# A nanobody against a bacterial HPr domain

This site on a bacterial HPr domain-containing protein posed a mixed chemical problem. A helix presented methionine and isoleucine side chains for burial, but beside them lay hydroxyls, backbone groups and charged residues, which need new partners when a binder displaces their water.

Target: MIRQQIIIQNKLGLHTRAAAKLVDVAKRYESNIELIYRDRIVNAKSIMGVITLGAQKDSVVDVAIDGSDENVAFEALQKLVNEKFGED

Starting nanobody: ELQLVESGGGLVQAGGSLTVSCAASGFIVRTSVMGWSRQAPGKERELVAAINADGIIYYADTVKGRFTISRDNAKNTLYLQMNSLKPEDTAMYYCAKDNDSPRRDSEYWGQGTQVTVSG

Backbone model:
């Protein structure tokens, strides 16, 4: 089980396109993936949950990952965030 | 047992208004992540609006300013008020509930209600 932080770096935050990219990456892995922000826990594989999370640029979001591929799942999510969801 | 029953669809003239409803049972709408999706024949399903337990709302760009998502806690019901309707809004409209279990990968949705915009 992994509990780590990501910091949203793209200008627009987890808006429609960024949220969709995060969900697409999360769905590639068998692990359970949750995002935690301001006491809200959402399934990272759910577009409705992620897009209503309210995370903006510089938001600190906890990622909880539990499964056999948890390490590679986290690396993929961190890479996506570091690339600013391909937006900036 | 989870159930979502959409209603309120129908035929409406372009520029008109219509409200669709989603009566929910087996869970509490107020504490859930809920939304509306639509699918026109031969097209992929599109998320048009969503609301979470804290009242944070999303709208697709194609409906923003024209559609309003809301809920009635006493009736455990989700609504979508659609104004300034266009022929492009013609679709089957589905109420959706986010899967709140980390072991489930799918949303729940009902059988839908047809909205047809003519003219």
């Amino acid at each position: 089980m992994i509990r780590q932080q990501i910091i949203i770096q793209n200008k627009l935050g987890l808006h429609t396109r960024a949220a969709a990219k995060l969900v697409d990456v999360a769905k590639r892995y068998e692990s359970n993936i949750e995002l935690i922000y301001r006491d809200r826990i959402v399934n990272a594989k759910s577009i409705m949950g992620v897009i209503t999370l309210g995370a903006q640029k510089d938001s600190v979001v906890d990622v909880a990952i539990d499964g056999s591929d948890e390490n590679v799942a986290f690396e993929a999510l961190q890479k996506l965030v570091n690339e600013k969801f391909g937006e900036d | 047992e989870l159930q979502l029953v959409e209603s309120g669809g129908g035929l409406v003239q372009a520029g008109g208004s219509l409200t669709v409803s989603c009566a929910a049972s087996g869970f509490i709408v107020r504490t859930s992540v809920m939304g509306w999706s639509r699918q026109a024949p031969g097209k992929e399903r599109e998320l048009v609006a969503a609301i979470n337990a804290d009242g944070i709302i999303y709208y697709a760009d194609t409906v923003k300013g024209r559609f309003t998502i809301s809920r009635d806690n006493a009736k455990n019901t989700l609504y979508l008020q659609m104004n300034s309707l266009k022929p492009e809004d013609t679709a089957m409209y589905y109420c959706a509930k986010d899967n709140d279990s980390p072991r489930r990968d799918s949303e729940y949705w009902g059988q839908g209600t047809q909205v047809t915009v003519s003219g």

All structures and binding effects here were computed, and experiments would be needed to confirm them. Numbering runs sequentially along each chain and follows no antibody scheme.

At the start, binder Val33, Leu47, Ala50, Ala96 and Glu107 surrounded target Met48. The CDR2 loop met target Arg40, Ile51 and Thr52, while CDR3 reached target Asn32, Asn43 and Ser46.

## The CDR2 edge and target Ser46

The first candidate, I56V + D105S, was predicted to do essentially nothing to binding. Shortening Ile56 in CDR2 kept its contact with target Thr52 but gave up Arg40. In CDR3, Asp105 had only grazed target Lys45, whereas serine lay against target Lys27. The starting sequence remained the working design.

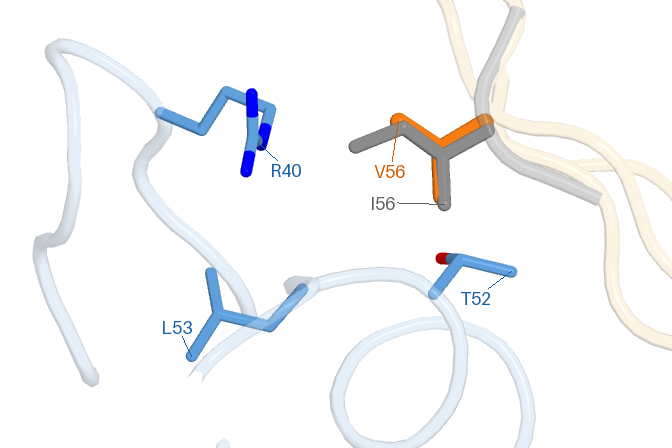
The I56V mutation beside target Arg40, Thr52 and Leu53, with the old side chain gray, the new one orange and target residues blue. The close-ups each come from a single predicted structure, whose polar contacts are dashed; only those that persist from model to model count as bonds in the text.

The model suggested that D98S + E107D left affinity higher than before. Ser98 preserved the hydrogen bond to target Ser46, and Asp107 added another while staying against target Met48. The shorter acid may have reached the hydroxyl better, or removing a nearby charge may have helped. Both CDR3 mutations were carried forward.

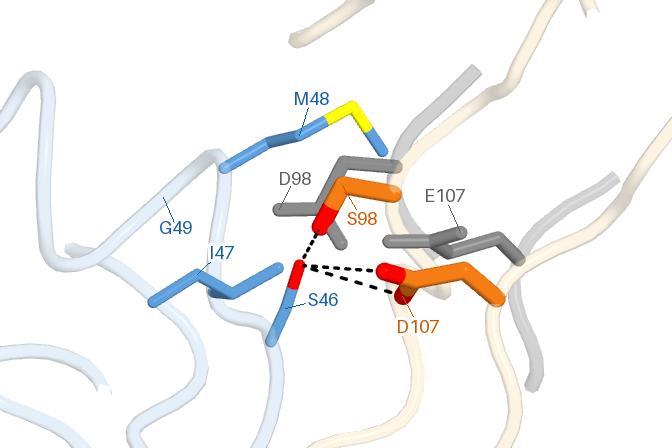
D98S + E107D beside target Ser46, Ile47, Met48 and Gly49.

Carrying S101Y + D107I, the binder was impaired in predicted binding relative to the working design. Tyr101 retained a backbone hydrogen bond to target Asn43. Ile107, however, could not bond to target Ser46 and hardly reached Ile47 or Met48, and binder Ala50 also left that methionine. The lost polar contact seemed the likeliest cost.

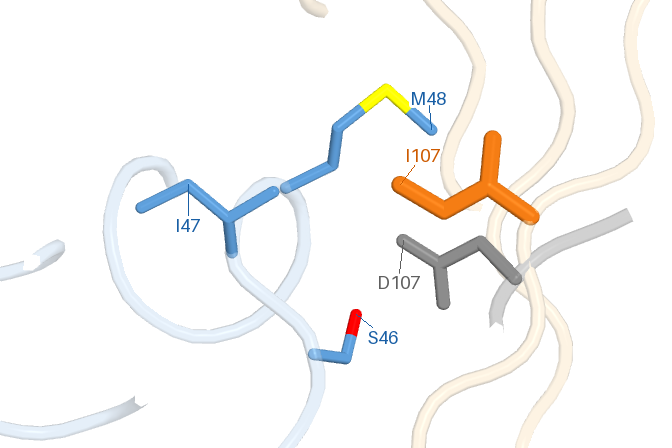
D107I with target Ser46, Ile47 and Met48.

For I56L + S101R, computed affinity stayed about level, and neither mutation was kept. Leu56 only brushed target Thr52, where isoleucine had rested, and Arg101 lost the backbone bond to target Asn43. Neither contact appeared decisive at this stage.

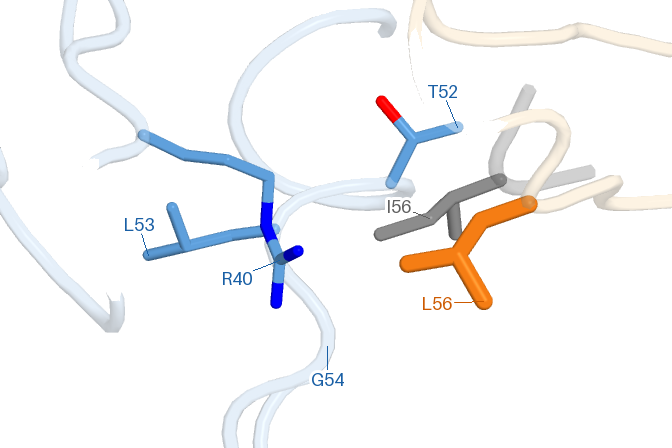
I56L near target Arg40, Thr52 and Gly54.

## Target Ile51 and the path of CDR3

What Y58F + S106G did in the model was boost binding, and the pair joined the working design. Phe58 in CDR2 covered target Ile51 without needing the hydroxyl. Ser106 had made no lasting contact, while Gly106 approached target Asn43, Lys45 and Ser46, and binder Asp107 settled against that serine. Glycine may have let CDR3 sit closer, though the two effects were not separated.

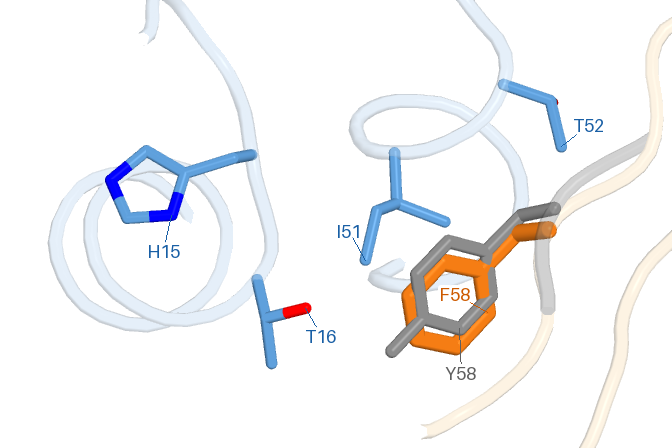
Y58F among target His15, Thr16, Ile51 and Thr52.

Next came F58S + S98H, and the prediction was reduced binding. Ser58 still touched target Ile51, but with far less surface to offer. His98 exchanged the bond to target Ser46 for contacts with Val42 and Asn43. Binder Asp54 and Asp107 lost their packing against target Arg40 and Ser46, respectively, and new bonds to target Thr16 and Asn32 apparently did not compensate.

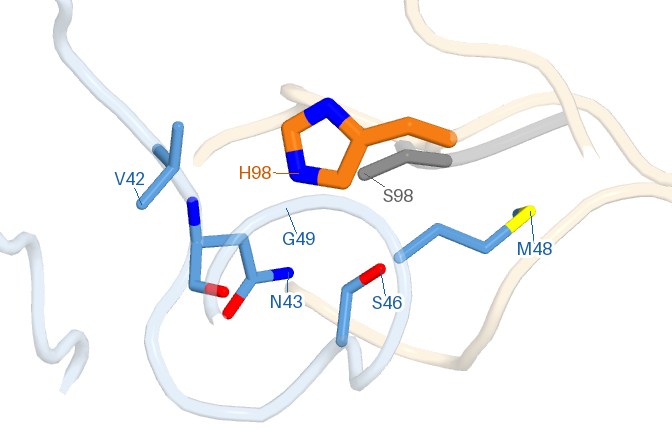
S98H with target Val42, Asn43 and Ser46.

The calculations put affinity higher with N99T + R104G, which became the working design. Thr99 kept the backbone bond to target Asn43. Gly104 surrendered the arginine's contacts with target Glu30, but binder Arg103 formed a salt bridge there instead. The backbones of binder Ser101 and Pro102 also gained bonds to target Asn43 and Lys45, suggesting that the whole loop had found a better fit.

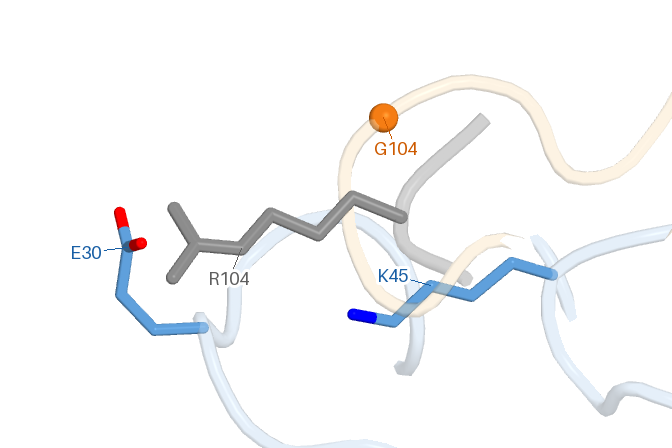
R104G near target Glu30 and Lys45.

## Target Arg40 and the surroundings of Met48

With D54S + I56M, the binder was expected to bind less well than the working design. Ser54 lost the salt bridge to target Arg40, and Met56 left that arginine too, lying against target Thr52 and Gly54. Since other replacements at binder position 56 had been tolerated, the missing charge was the more plausible cause.

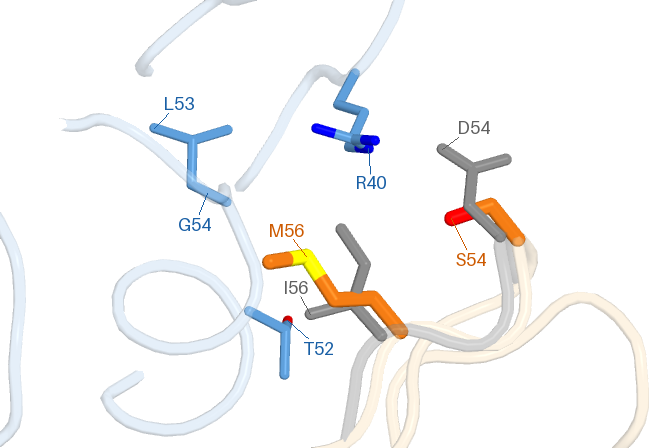
D54S + I56M beside target Arg40, Thr52 and Gly54.

For S98Y + D107N, predicted affinity fell steeply. Ser98 and Asp107 had both bonded to target Ser46, with the aspartate also engaging the backbone of target Ile47. The candidate could not be placed reliably, so its contacts were unknown. Crowding by tyrosine and loss of the carboxylate were both possible explanations.

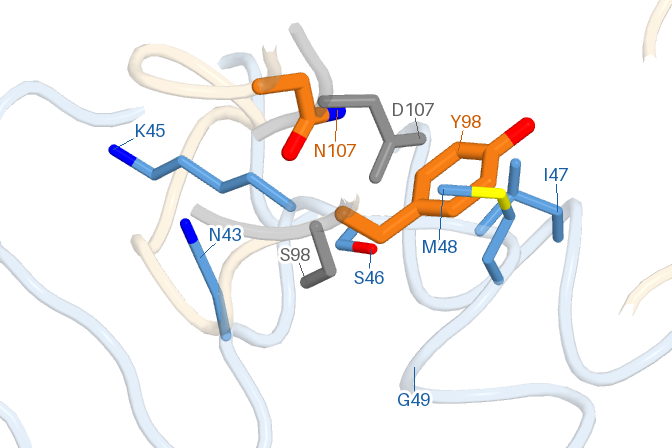
S98Y + D107N laid onto the earlier design's pose, near target Asn43, Ser46, Ile47 and Met48.

The computed effect of V33S alone was to strengthen binding, and it was adopted. Val33 in CDR1 had pressed against target Met48, whereas serine only skimmed Met48, Gly49 and Thr52. The methionine lost contact with binder Ala50 and gained framework Trp109. The smaller residue may thus have allowed it to meet an aromatic ring, a good partner for its polarizable sulfur.

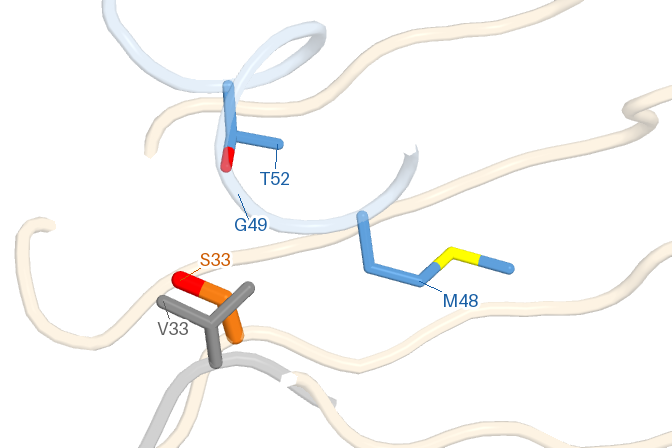
V33S with target Met48, Gly49 and Thr52.

For G106S + D107E, the prediction was greatly reduced binding. Glu107 kept the same kinds of contact as aspartate, but Ser106 bonded to the backbone of target Lys45 through its side chain, replacing glycine's backbone-to-backbone bond. Binder Asp105 also lost its salt bridge to target Lys27. Restoring these two larger starting residues probably displaced a closely fitted loop.

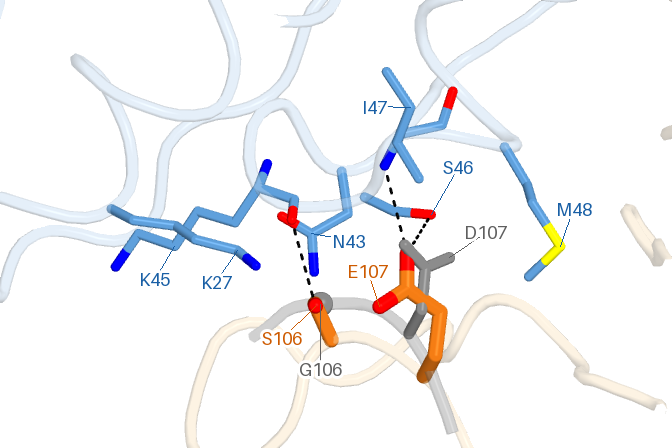
G106S + D107E beside target Lys27, Lys45, Ser46 and Ile47.

The model left affinity far lower after M34I + N52Q. Binder residue 34 scarcely reached target Met48 in either form. Asn52 had bonded to the backbone of target Thr52, while the longer glutamine engaged its side chain. Binder Asp54, Ile56 and Phe58 each lost a packing contact, as though CDR2 had been pushed outward, although an effect of Ile34 on the fold could not be excluded.

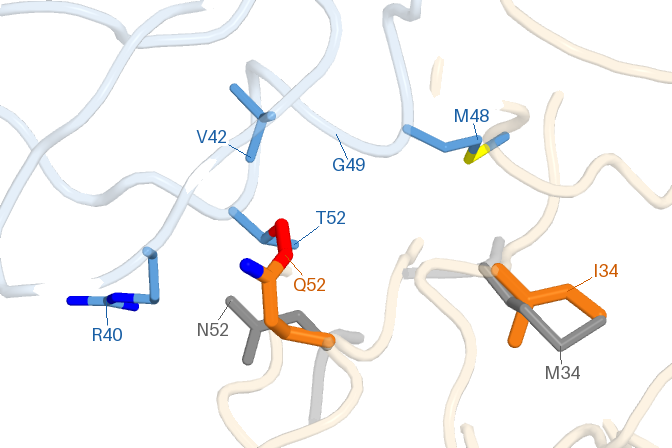
M34I + N52Q with target Arg40, Met48 and Thr52.

Bearing S33I + S98F, the binder was severely impaired in predicted binding. No dependable arrangement of the complex emerged, so contacts could not explain the result. Both mutations put bulk where serines had faced the target helix, and phenylalanine had no hydroxyl to offer target Ser46.

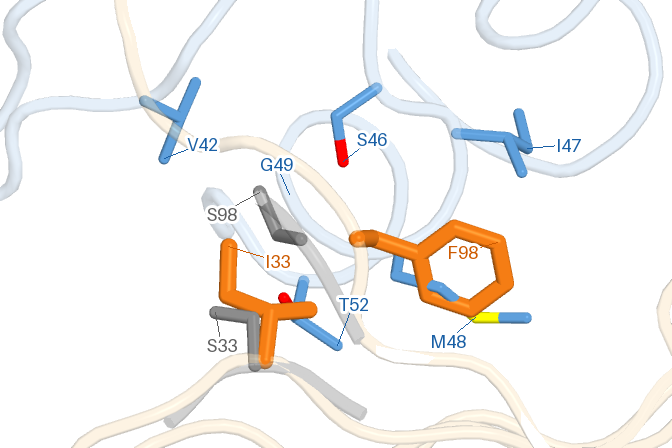
S33I + S98F laid onto the earlier design's pose, near target Ser46, Met48, Gly49 and Thr52.

## The charged rim at target Lys27 and Glu30

With D105Q, modelled affinity dropped far below that of the working design. Neutral glutamine lost the salt bridge to target Lys27 and merely grazed Lys45. The backbone bonds from binder Thr99 and Pro102 disappeared too, although the Thr99 side chain picked up target Asn43. Serine had been tolerated at position 105 in the first candidate, when there was no bridge to lose, so the acid's value seemed to depend on the surrounding loop.

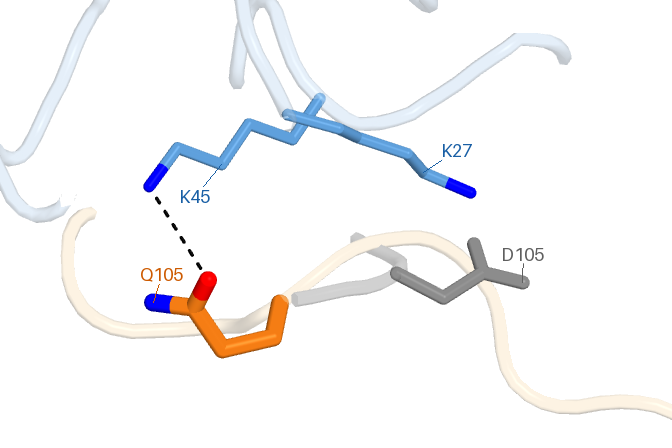
D105Q beside target Lys27 and Lys45.

What G104Y did was sharply reduce predicted binding. Glycine had made only glancing contacts, and Tyr104 gained a backbone bond to target Asn43. However, binder Arg103 lost its salt bridge to target Glu30, and binder Pro102 its bond to target Lys45. Both interactions had also been absent with Arg104, suggesting that this loop shape accommodated a large side chain poorly.

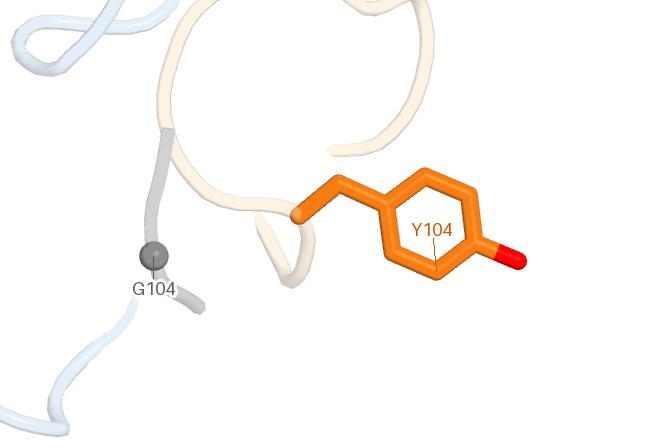
G104Y, with the old binder laid onto the new pose.

The computed verdict on T99D + R103K was weaker binding. Asp99 maintained the backbone bond to target Asn43, though binder Ser101 lost its own. Lys103 kept the positive charge but not the salt bridge to target Glu30, and only brushed target Asn32. Arginine's longer reach and broader hydrogen-bonding group may have mattered, as may the added acid.

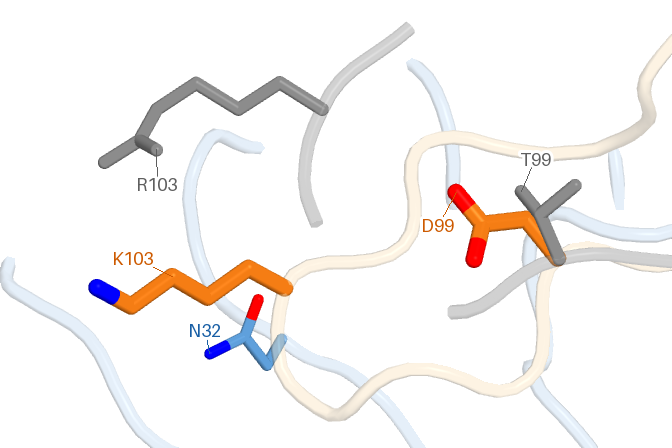
T99D + R103K near target Asn32, with the old binder laid onto the new pose.

## The helix face at target Met48 and Gly49

The model suggested that S33I + S98D left affinity much lower than before. Ile33 contacted target Met48 and Gly49 more fully than serine had, and Asp98 still bonded to target Ser46. Yet binder Leu47 left target Ile51, and binder Thr99 and Pro102 lost their backbone bonds. Extra bulk at position 33 may have propped the interface open, consistent with V33S, but the restored charge could also have contributed.

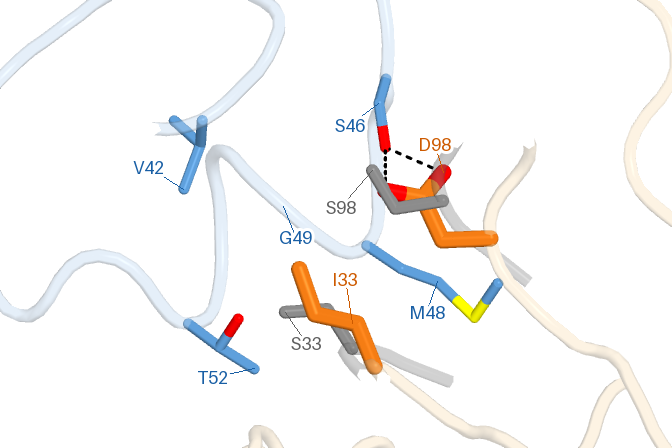
S33I + S98D with target Ser46, Met48, Gly49 and Thr52.

## The interface as a whole

The best design carried V33S + Y58F + D98S + N99T + R104G + S106G + E107D. It was predicted to bind far better than the start, with a confidently modelled interface.

Final nanobody: ELQLVESGGGLVQAGGSLTVSCAASGFIVRTSSMGWSRQAPGKERELVAAINADGIIFYADTVKGRFTISRDNAKNTLYLQMNSLKPEDTAMYYCAKSTDSPRGDGDYWGQGTQVTVSG

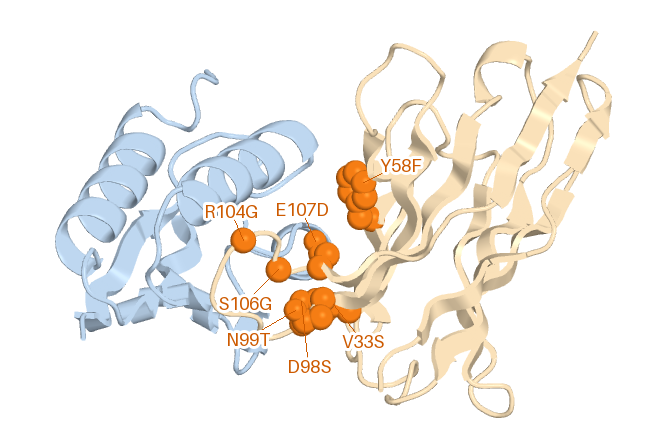
The final complex, with the target pale blue, the binder pale orange and side chains that differ from the start as orange spheres.

The predictions favored a binder that surrounded target Met48 with Leu47, Ala96 and Trp109 while keeping position 33 small. Beside that patch they favored short polar side chains, Ser98 and Asp107, as partners for target Ser46. In CDR2, Asn52 reached the backbone of target Thr52, and the ring of Phe58 covered target His15, Thr16 and Ile51, while aliphatic position 56 appeared more forgiving.

Around the rim, the preferred charges were binder Asp54 against target Arg40, Arg103 against target Glu30, and Asp105 against target Lys27. Glycines at binder positions 104 and 106 seemed to let the CDR3 backbone bond to target Asn43 and Lys45. Although many mutations were tested only in pairs, the predictions argued against bulk at binder positions 33, 98 and 104, against neutralizing established salt bridges, and against lengthening Asn52 or Asp107 by even one methylene.